# Nanobody changes against a putative transcriptional regulator from Desulfovibrionaceae

The target is a putative transcriptional regulator from Desulfovibrionaceae, possibly one domain of it.

Target sequence: MQSSIPTNLTHLSRQERLRIWMQRKGITFTALARELDVTPNAVSKLCHQSTMPTRRHAALLGLGVPVELLPTPCDLKTGPKPRVQQSQPE

Starting nanobody, numbered sequentially along the chain: QVQLVESGGGLVQPGGSLRLSCAASRSLSRVIRMGWYRQAPGKERESVASHTVLLGSDYADSVKGRFTISRDNAKNTVYLQMNSLKPEDTAVYYCTTVRADEVEPSWGQGTQVTVSS

Here is the predicted structure of the unmutated complex.
């Protein structure tokens, strides 16, 4: 189900404005994903939805993403699908 | 929890310099944002300087060109270099860090800076 605004009178969606902001700042989803310890696809998906978990929202704000470019924080449990932990060197 | 302890404050004349230090009890490697806030008597706490791992440093207009935030990962320490100090810089300065694996920022206890002739 697409969670877009029922009537869109703007030229650019929130997601399009996020991508433009990222391009201007030189930030990629890969870079955001590294800081959040998730995959780039997971961050992209989180940012396309209408809501995101409060912890992720707080981290993206901490990374400097403008609040108006992020989904609404919401802690509804939808199921545990954690990323597989990989071993890391010290 | 991360413990942050500020030091380096004191009394200094206008035009002088101070370097504030903020020792962290845990590695800074997971810190995604670090910052310095200040609070003068009777005023609200305000951001002075911040550094975000992906965006770099940002400063309040009132301190741009005079203050520099930095860090030394080997010492787990965040710094604020304050030059050309003015009486309006008088405040308690607080160090703060945001870690990727925690929801809430960590704060230090504060260090007093007094700029007076």
């Amino acid at each position: 189900m697409q969670s877009s605004i029922p009537t869109n009178l703007t030229h650019l969606s929130r997601q399009e404005r996020l991508r433009i902001w990222m391009q201007r700042k030189g930030i990629t989803f890969t870079a955001l994903a590294r800081e959040l310890d998730v995959t780039p696809n997971a961050v992209s998906k989180l940012c396309h939805q209408s809501t995101m978990p409060t912890r992720r929202h707080a981290a993206l704000l901490g990374l400097g993403v403008p609040v108006e470019l992020l989904p609404t924080p919401c802690d509804l449990k939808t199921g545990p699908k954690p990323r597989v932990q990989q071993s890391q060197p010290e | 929890q991360v413990q942050l302890v500020e030091s380096g404050g004191g009394l200094v004349q206008p035009g002088g310099s101070l370097r504030l230090s903020c020792a962290a009890s845990r590695s800074l490697s997971r810190v995604i944002r670090m910052g310095w806030y200040r609070q003068a008597p009777g005023k609200e706490r305000e951001s002075v300087a911040s550094h975000t791992v992906l965006l770099g440093s940002d400063y309040a207009d009132s301190v741009k060109g005079r203050f520099t935030i930095s860090r030394d990962n080997a010492k787990n320490t965040v710094y604020l270099q304050m030059n050309s100090l003015k009486p309006e810089d008088t405040a308690v300065y607080y160090c703060t860090t945001v870690r990727a694996d925690e929801v809430e920022p960590s704060w230090g206890q504060g260090t007093q800076v007094t700029v007076s002739s």

Every structure and every binding outcome here comes from computer prediction; none has been measured.

## CDR1 and the CDR3 edge

What happens when Ile32, in the nanobody's CDR1, becomes leucine (I32L)?

Result: Computed binding goes down plainly, so the parent sequence stays as it is. Ile32 rests against Ala59, Gly62 and Leu63 of the target. With Leu32 the model offers no trustworthy placement, so no new contacts can be read. Both side chains are greasy and similar in size, and the contacts alone do not explain the drop.

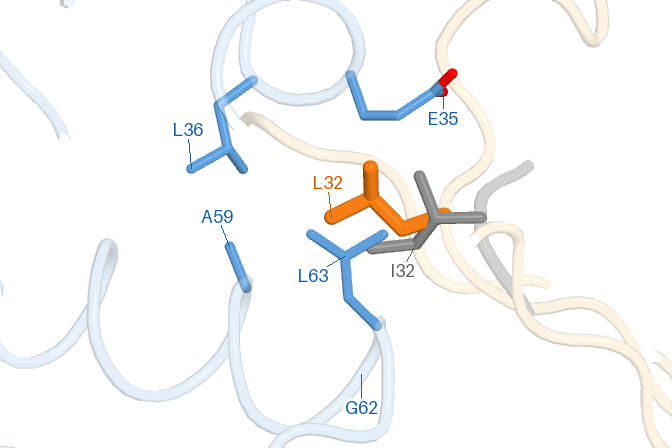
Close-up of I32L, with the old side chain gray, the new one orange and target residues Glu35, Leu36, Ala59, Gly62 and Leu63 blue. Here and below, any dashes link polar atoms that lie close in one sampled model; some don't hold up in repeat predictions, and the text doesn't count them.

What does V98M do, in the binder's CDR3?

Result: The change is predicted to be helpful, by a plain margin, and is carried forward. Val98 has no lasting contact with the target, whereas Met98 lies against target Ala58. Methionine is longer than valine, which probably lets it reach this small residue.

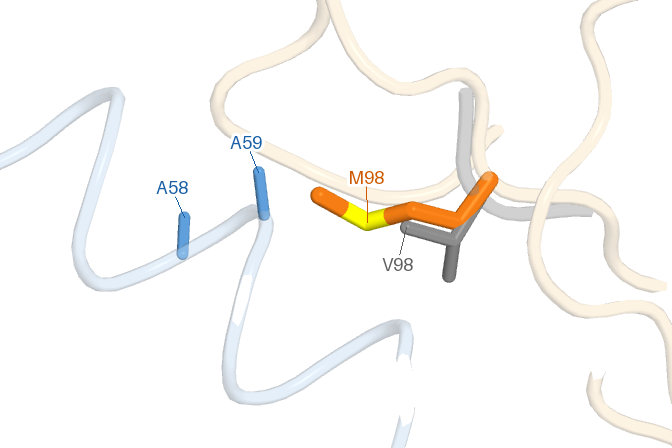
Close-up of V98M, with the old binder laid onto the new pose, beside target residues Ala58 and Ala59.

With Met98 now in the parent sequence, how does the triple variant I32L + R33G + T52D fare?

Result: Computed binding goes down by a large margin, and none of the three changes is kept. In the parent, Ile32 touches target Ala59, Gly62 and Leu63, Arg33 touches Gly62, and Thr52 in CDR2 touches Leu63. The variant's pose is too uncertain to show what replaces them. Asp52 would bring a charge toward greasy Leu63, a likely handicap, but the three effects cannot be separated.

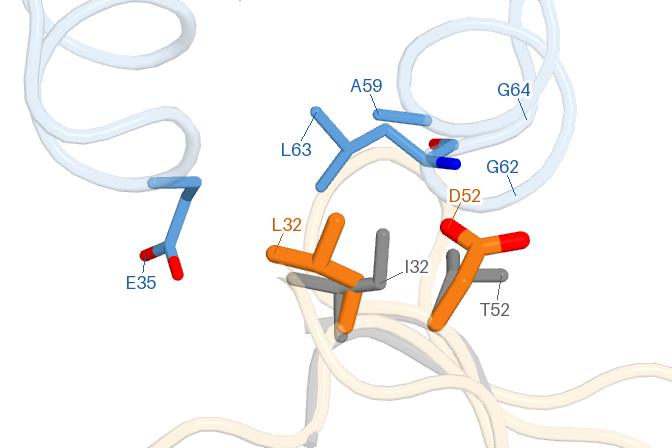
Close-up of I32L and T52D, laid onto the earlier design's pose, with target residues Glu35, Ala59, Gly62, Leu63 and Gly64.

## The CDR2 tip

Can the parent sequence take R33L in CDR1 together with L55S in CDR2?

Result: No; the pair is predicted to be strongly harmful, and the parent sequence is unchanged. Arg33 sits on target Gly62, while Leu55 covers Trp21, Lys25, Ile27 and Gly64. Neither replacement has a dependable position in the model. Serine is small and polar, so it probably covers Trp21 and Ile27 poorly, though R33L may share the blame.

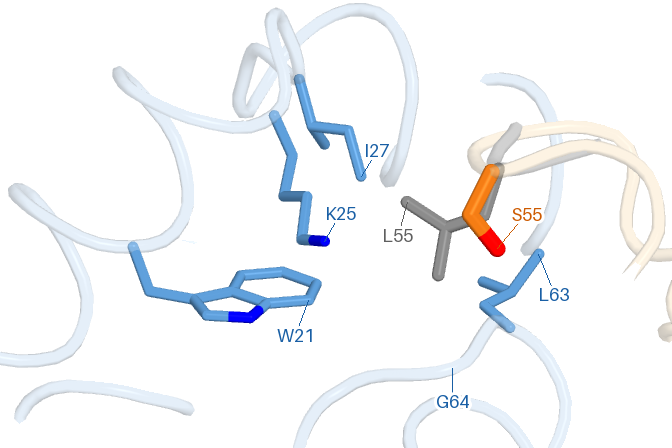
Close-up of L55S, laid onto the earlier design's pose, with target residues Trp21, Lys25, Ile27, Leu63 and Gly64.

What if two neighbors in CDR2 and one CDR3 residue change at once, as L54Y + L55A + E104M?

Result: Computed binding falls a long way, and the parent sequence stands. Leu54 nestles among target Ile27, Ala31, Leu32, Glu35 and Leu63, and Leu55 covers Trp21, Lys25, Ile27 and Gly64; Glu104 has no steady partner. The new contacts cannot be trusted. Alanine is much smaller than leucine and may leave part of the surface uncovered, but no single change can be singled out.

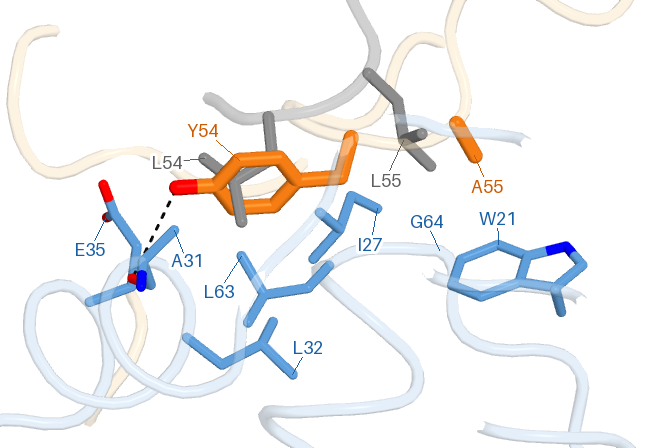
Close-up of L54Y and L55A, with target residues Trp21, Ile27, Ala31, Leu32, Glu35, Leu63 and Gly64.

Does R30K + L54I + E102L, with one change in each CDR, alter the prediction?

Result: It does, for the worse and by a plain margin; the parent sequence is retained. Leu54 is the well-buried member of the trio, against target Ile27, Ala31, Leu32, Glu35 and Leu63. Arg30 has no steady contact, and Glu102 only grazes Ala58. The variant's own contacts are unresolved. Since R30K keeps the charge and L54I keeps the greasy character, the cause stays open.

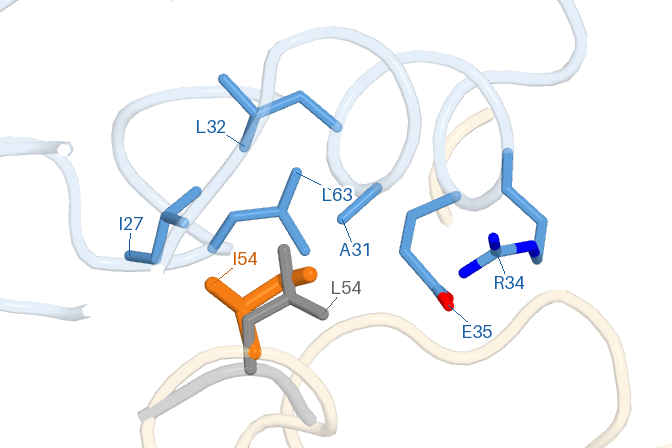
Close-up of L54I, with target residues Ile27, Ala31, Leu32, Arg34, Glu35 and Leu63.

## Three loops together

How does the parent sequence respond to I32V + T52I + M98V?

Result: The combination is predicted to be harmless, with computed binding about level, so it is not adopted. Val32 keeps target Gly62 and Leu63 but loses Ala59. Ile52 stays on Leu63, as Thr52 does, and Val98 touches Gly62 where Met98 touches Ala58. Elsewhere, binder Arg30 gains a hydrogen bond to the backbone of target Glu35, while Leu55 loses Trp21. These gains and losses may roughly cancel.

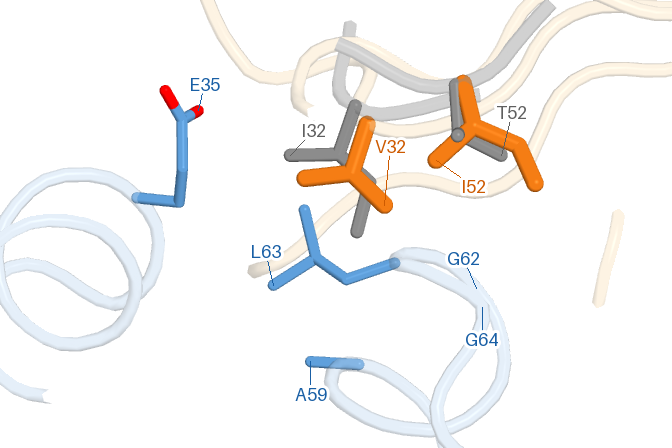
Close-up of I32V and T52I, with target residues Glu35, Ala59, Gly62, Leu63 and Gly64.

What follows when T52I is joined by A100D and D101P in CDR3?

Result: Computed binding drops by a large margin, and the parent sequence remains. Thr52 touches target Leu63, Ala100 lightly meets Glu35 and Ala59, and Asp101 has no steady contact. No reliable picture of the variant's interface emerges. Asp100 would put a negative charge near the target's negative Glu35, a plausible source of repulsion, though the trial does not isolate it.

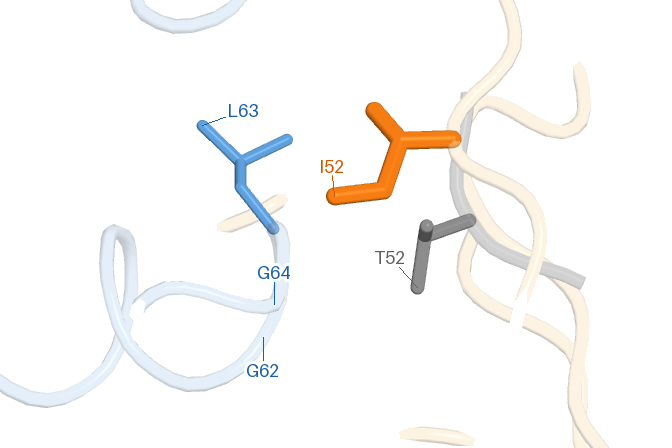
Close-up of T52I, with target residues Gly62, Leu63 and Gly64.

What is the effect of I32S in CDR1 with V103L + E104D in CDR3?

Result: This variant is predicted to be strongly harmful and is set aside. Ile32 contacts target Ala59, Gly62 and Leu63, Val103 contacts Arg55, and Glu104 has no steady contact. The replacements are not placed with confidence. Polar Ser32 is probably a poor match for greasy Leu63, whereas V103L and E104D are milder swaps; even so, the share of each is unknown.

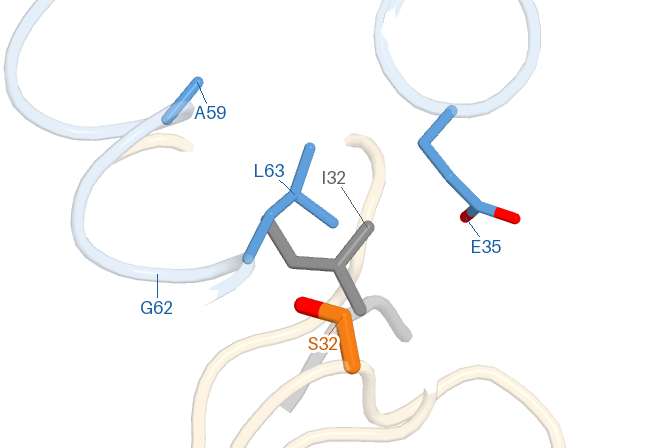
Close-up of I32S, with target residues Glu35, Ala59, Gly62 and Leu63.

Can CDR2 carry T52I + V53F + L55Y?

Result: Computed binding goes down sharply, and the parent sequence is kept. Thr52 meets target Leu63, Val53 meets Glu35, and Leu55 meets Trp21, Lys25, Ile27 and Gly64. Where the new side chains go is unclear. Two of them are much larger than the originals, so crowding is possible, but the changes arrive together.

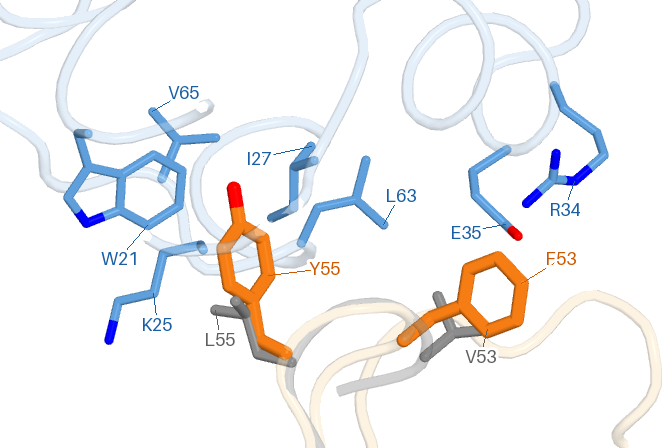
Close-up of V53F and L55Y, laid onto the earlier design's pose, with target residues Trp21, Lys25, Ile27, Arg34, Glu35, Leu63 and Val65.

And L55F in CDR2, with nothing else changed?

Result: The change is predicted to be harmful by a large margin, and Leu55 stays in the parent sequence. That leucine touches target Trp21, Lys25, Ile27 and Gly64; the contacts of Phe55 cannot be read with confidence. Phenylalanine is also greasy but bulkier, so it may fit poorly alongside the rest of this particular sequence.

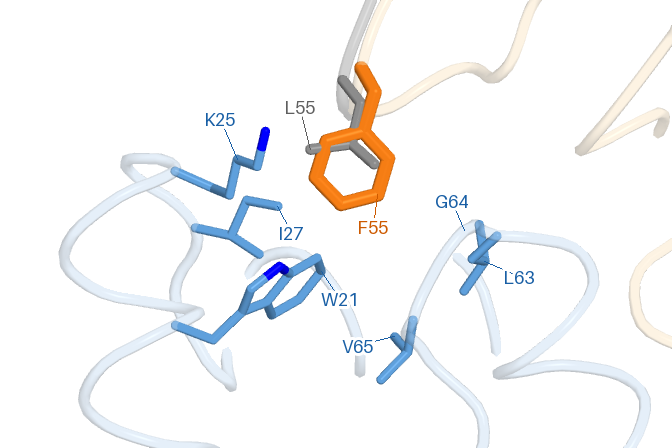
Close-up of L55F, with target residues Trp21, Lys25, Ile27, Leu63, Gly64 and Val65.

What about L55R paired with A100T in CDR3?

Result: Computed binding again falls far below the parent sequence, which does not change. Leu55 has the contacts just described, and Ala100 lightly meets target Glu35 and Ala59. The model does not settle on an interface for the variant. Arg55 would bring a positive charge toward the target's positive Lys25, a likely problem, though A100T could contribute.

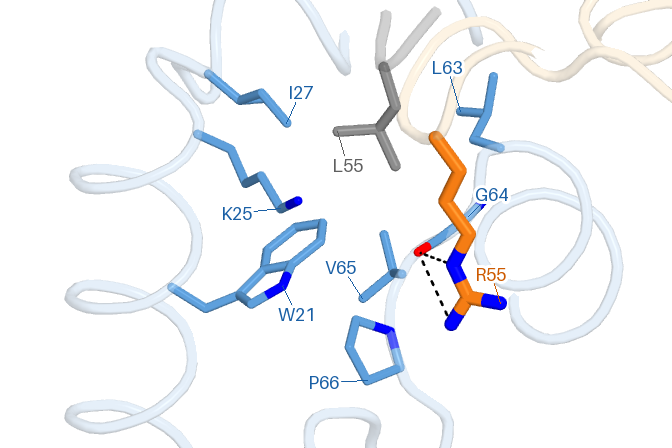
Close-up of L55R, with target residues Trp21, Lys25, Ile27, Leu63, Gly64, Val65 and Pro66.

## Position 52 and its neighbors

How does the pair T52Y + D58E in CDR2 compare with the parent sequence?

Result: Computed binding goes up by a large margin, and both changes are carried forward. Thr52 reaches only target Leu63, while Tyr52 touches Gly62, Leu63 and Gly64. Position 58 has no steady contact before or after. The larger aromatic ring probably covers more of the surface, which points toward T52Y without proving that D58E is idle.

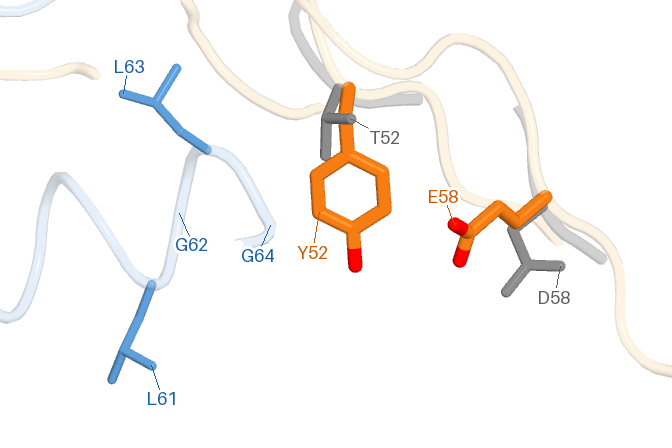
Close-up of T52Y and D58E, with target residues Leu61, Gly62, Leu63 and Gly64.

With Tyr52 and Glu58 in the parent sequence, what does M98F + R99L + V103E do in CDR3?

Result: It is predicted to be harmless, leaving binding about level, and the parent sequence is kept. Met98 touches target Ala58; Phe98 touches Ala58, Ala59 and Gly62. Residue 99 has no steady contact either way. Val103 only grazes Ala58, whereas Glu103 lies against Arg55, which carries the opposite charge. The added contacts bring no predicted gain, and they do not explain why.

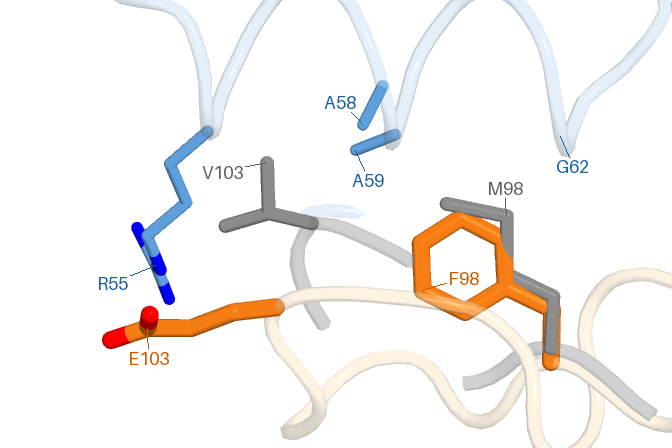
Close-up of M98F and V103E, with the old binder laid onto the new pose, beside target residues Arg55, Ala58, Ala59 and Gly62.

What happens when I32Y + R33N in CDR1 meets L55F in CDR2?

Result: The combination is predicted to be helpful, by a plain margin, and all three changes join the parent sequence. Tyr32 keeps target Ala59, Gly62 and Leu63, and Phe55 keeps Trp21, Lys25, Ile27 and Gly64. Arg33 only brushes Gly62, but Asn33 makes a hydrogen bond to its backbone. Binder Glu58 gains a salt bridge with target Lys25, while Tyr52 lets go of Gly62. The new polar links may account for the gain, though the three changes are not separated. L55F alone is harmful in the earlier parent, so its effect seems to depend on its surroundings.

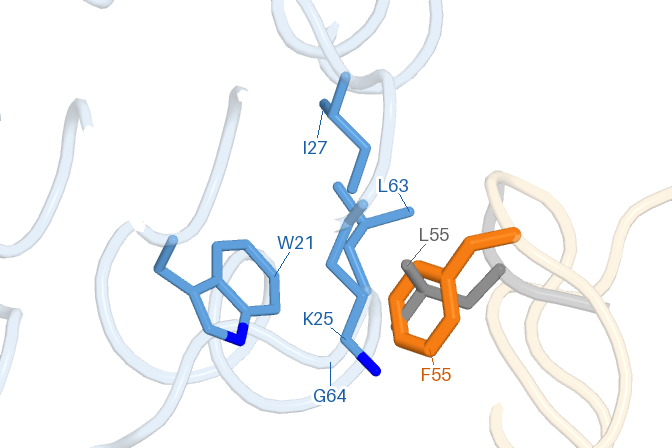
Close-up of L55F, with target residues Trp21, Lys25, Ile27, Leu63 and Gly64.

## CDR1 and CDR2 side by side

Does the updated parent sequence accept Y32K with V103S?

Result: It does not; computed binding goes down by a large margin, and neither change is kept. Tyr32 lies on target Ala59, Gly62 and Leu63, and Val103 lightly meets Arg55 and Ala58. The variant yields no dependable contacts. A charged lysine probably suits greasy Leu63 less well than an aromatic ring, but V103S is present too.

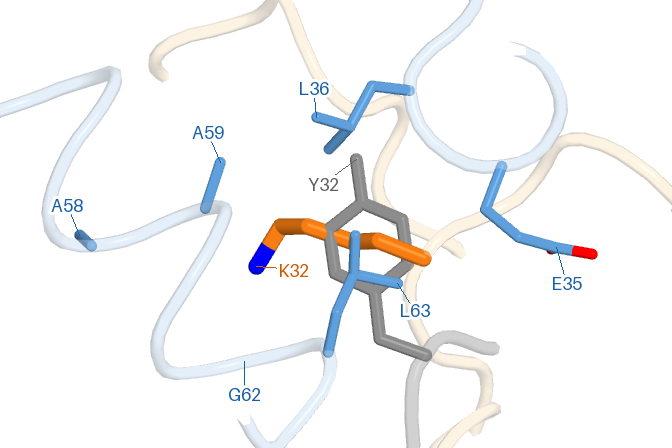
Close-up of Y32K, with target residues Glu35, Leu36, Ala58, Ala59, Gly62 and Leu63.

What becomes of CDR2 under Y52P + F55L + E58Y?

Result: The variant is predicted to be strongly harmful, and the parent sequence holds. Tyr52 touches target Leu63 and Gly64, Phe55 touches Trp21, Lys25, Ile27 and Gly64, and Glu58 forms a salt bridge with Lys25. What the new residues touch is left unresolved. Tyr58 has no negative charge with which to keep that bridge, a probable cost among three changes.

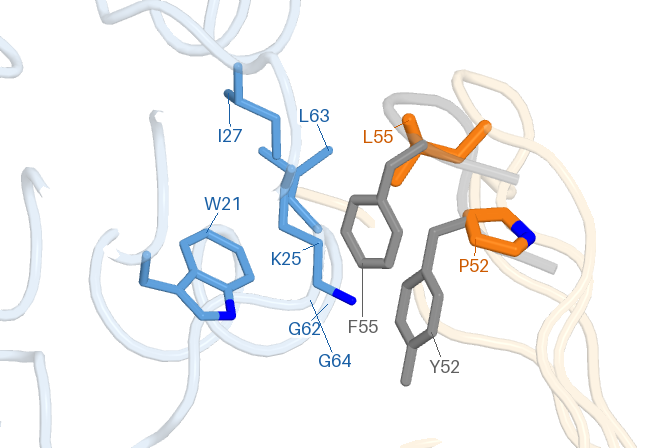
Close-up of Y52P and F55L, laid onto the earlier design's pose, with target residues Trp21, Lys25, Ile27, Gly62, Leu63 and Gly64.

How does Y32I + N33R + Y52I compare?

Result: Computed binding drops by a large margin, so the parent sequence is unchanged. Here the contacts are readable, and many survive: Ile32 still meets target Ala59, Gly62 and Leu63, and Arg33 still hydrogen-bonds to the backbone of Gly62. Ile52 keeps Leu63 but loses Gly64, the salt bridge from binder Glu58 to Lys25 disappears, and Val103 gains Arg55. The lost bridge and smaller residue 52 may matter, but they do not fully explain so large a fall.

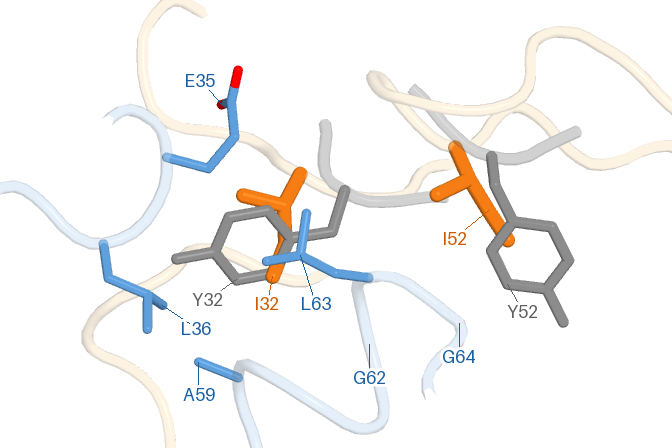
Close-up of Y32I and Y52I, with target residues Glu35, Leu36, Ala59, Gly62, Leu63 and Gly64.

And Y52Q + E58D, both in CDR2?

Result: The pair is predicted to be harmful by a large margin and is not adopted. Tyr52 rests on target Leu63 and Gly64, and Glu58 pairs with Lys25; the replacements have no reliable placement. Gln52 lacks the aromatic ring, and Asp58 keeps the charge on a shorter side chain, so either could weaken the fit.

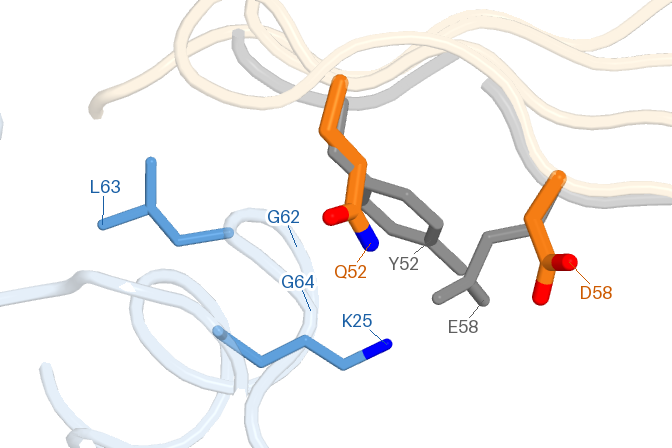
Close-up of Y52Q and E58D, laid onto the earlier design's pose, with target residues Lys25, Gly62, Leu63 and Gly64.

The overall best design therefore carries I32Y + R33N + T52Y + L55F + D58E + V98M, and its computed binding is far above that of the starting nanobody.

Final sequence: QVQLVESGGGLVQPGGSLRLSCAASRSLSRVYNMGWYRQAPGKERESVASHYVLFGSEYADSVKGRFTISRDNAKNTVYLQMNSLKPEDTAVYYCTTMRADEVEPSWGQGTQVTVSS

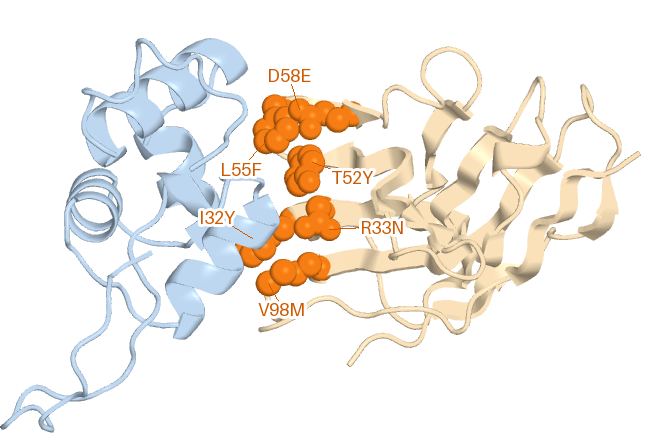
The whole final complex, with the target pale blue, the binder pale orange and the side chains that differ from the start as orange spheres.

## What this target wants from a binder

Which positions carry the interface? The predictions favor a greasy CDR2 tip. Leu54 sits among target Ile27, Ala31, Leu32, Glu35 and Leu63, and both variants that replace it do worse, always alongside other changes. Position 55 needs a large greasy side chain over Trp21 and Ile27. Small, polar or charged replacements all accompany large losses, and the choice between leucine and phenylalanine appears to depend on the surrounding sequence.

What suits the neighboring positions? Tyrosine at 52 is favored over Leu63 and Gly64, and every variant that removes it falls far, though never as a lone change. Glutamate at 58 can pair with Lys25. In CDR1, position 32 favors a greasy or aromatic residue against Ala59, Gly62 and Leu63; serine and lysine accompany large losses, and leucine alone is also worse than isoleucine. Asparagine at 33 can hydrogen-bond to the backbone of Gly62, but so can arginine, so its own value is unproven. In CDR3, methionine at 98 helps by itself, while valine and phenylalanine appear in variants that come out level.

What is best avoided? The predictions speak against polar or charged residues facing the Trp21, Ile27 and Leu63 surface, and probably against a positive charge near Lys25 or a negative one near Glu35. They also advise against judging a change by its contacts alone, since similar contacts can accompany very different predicted binding.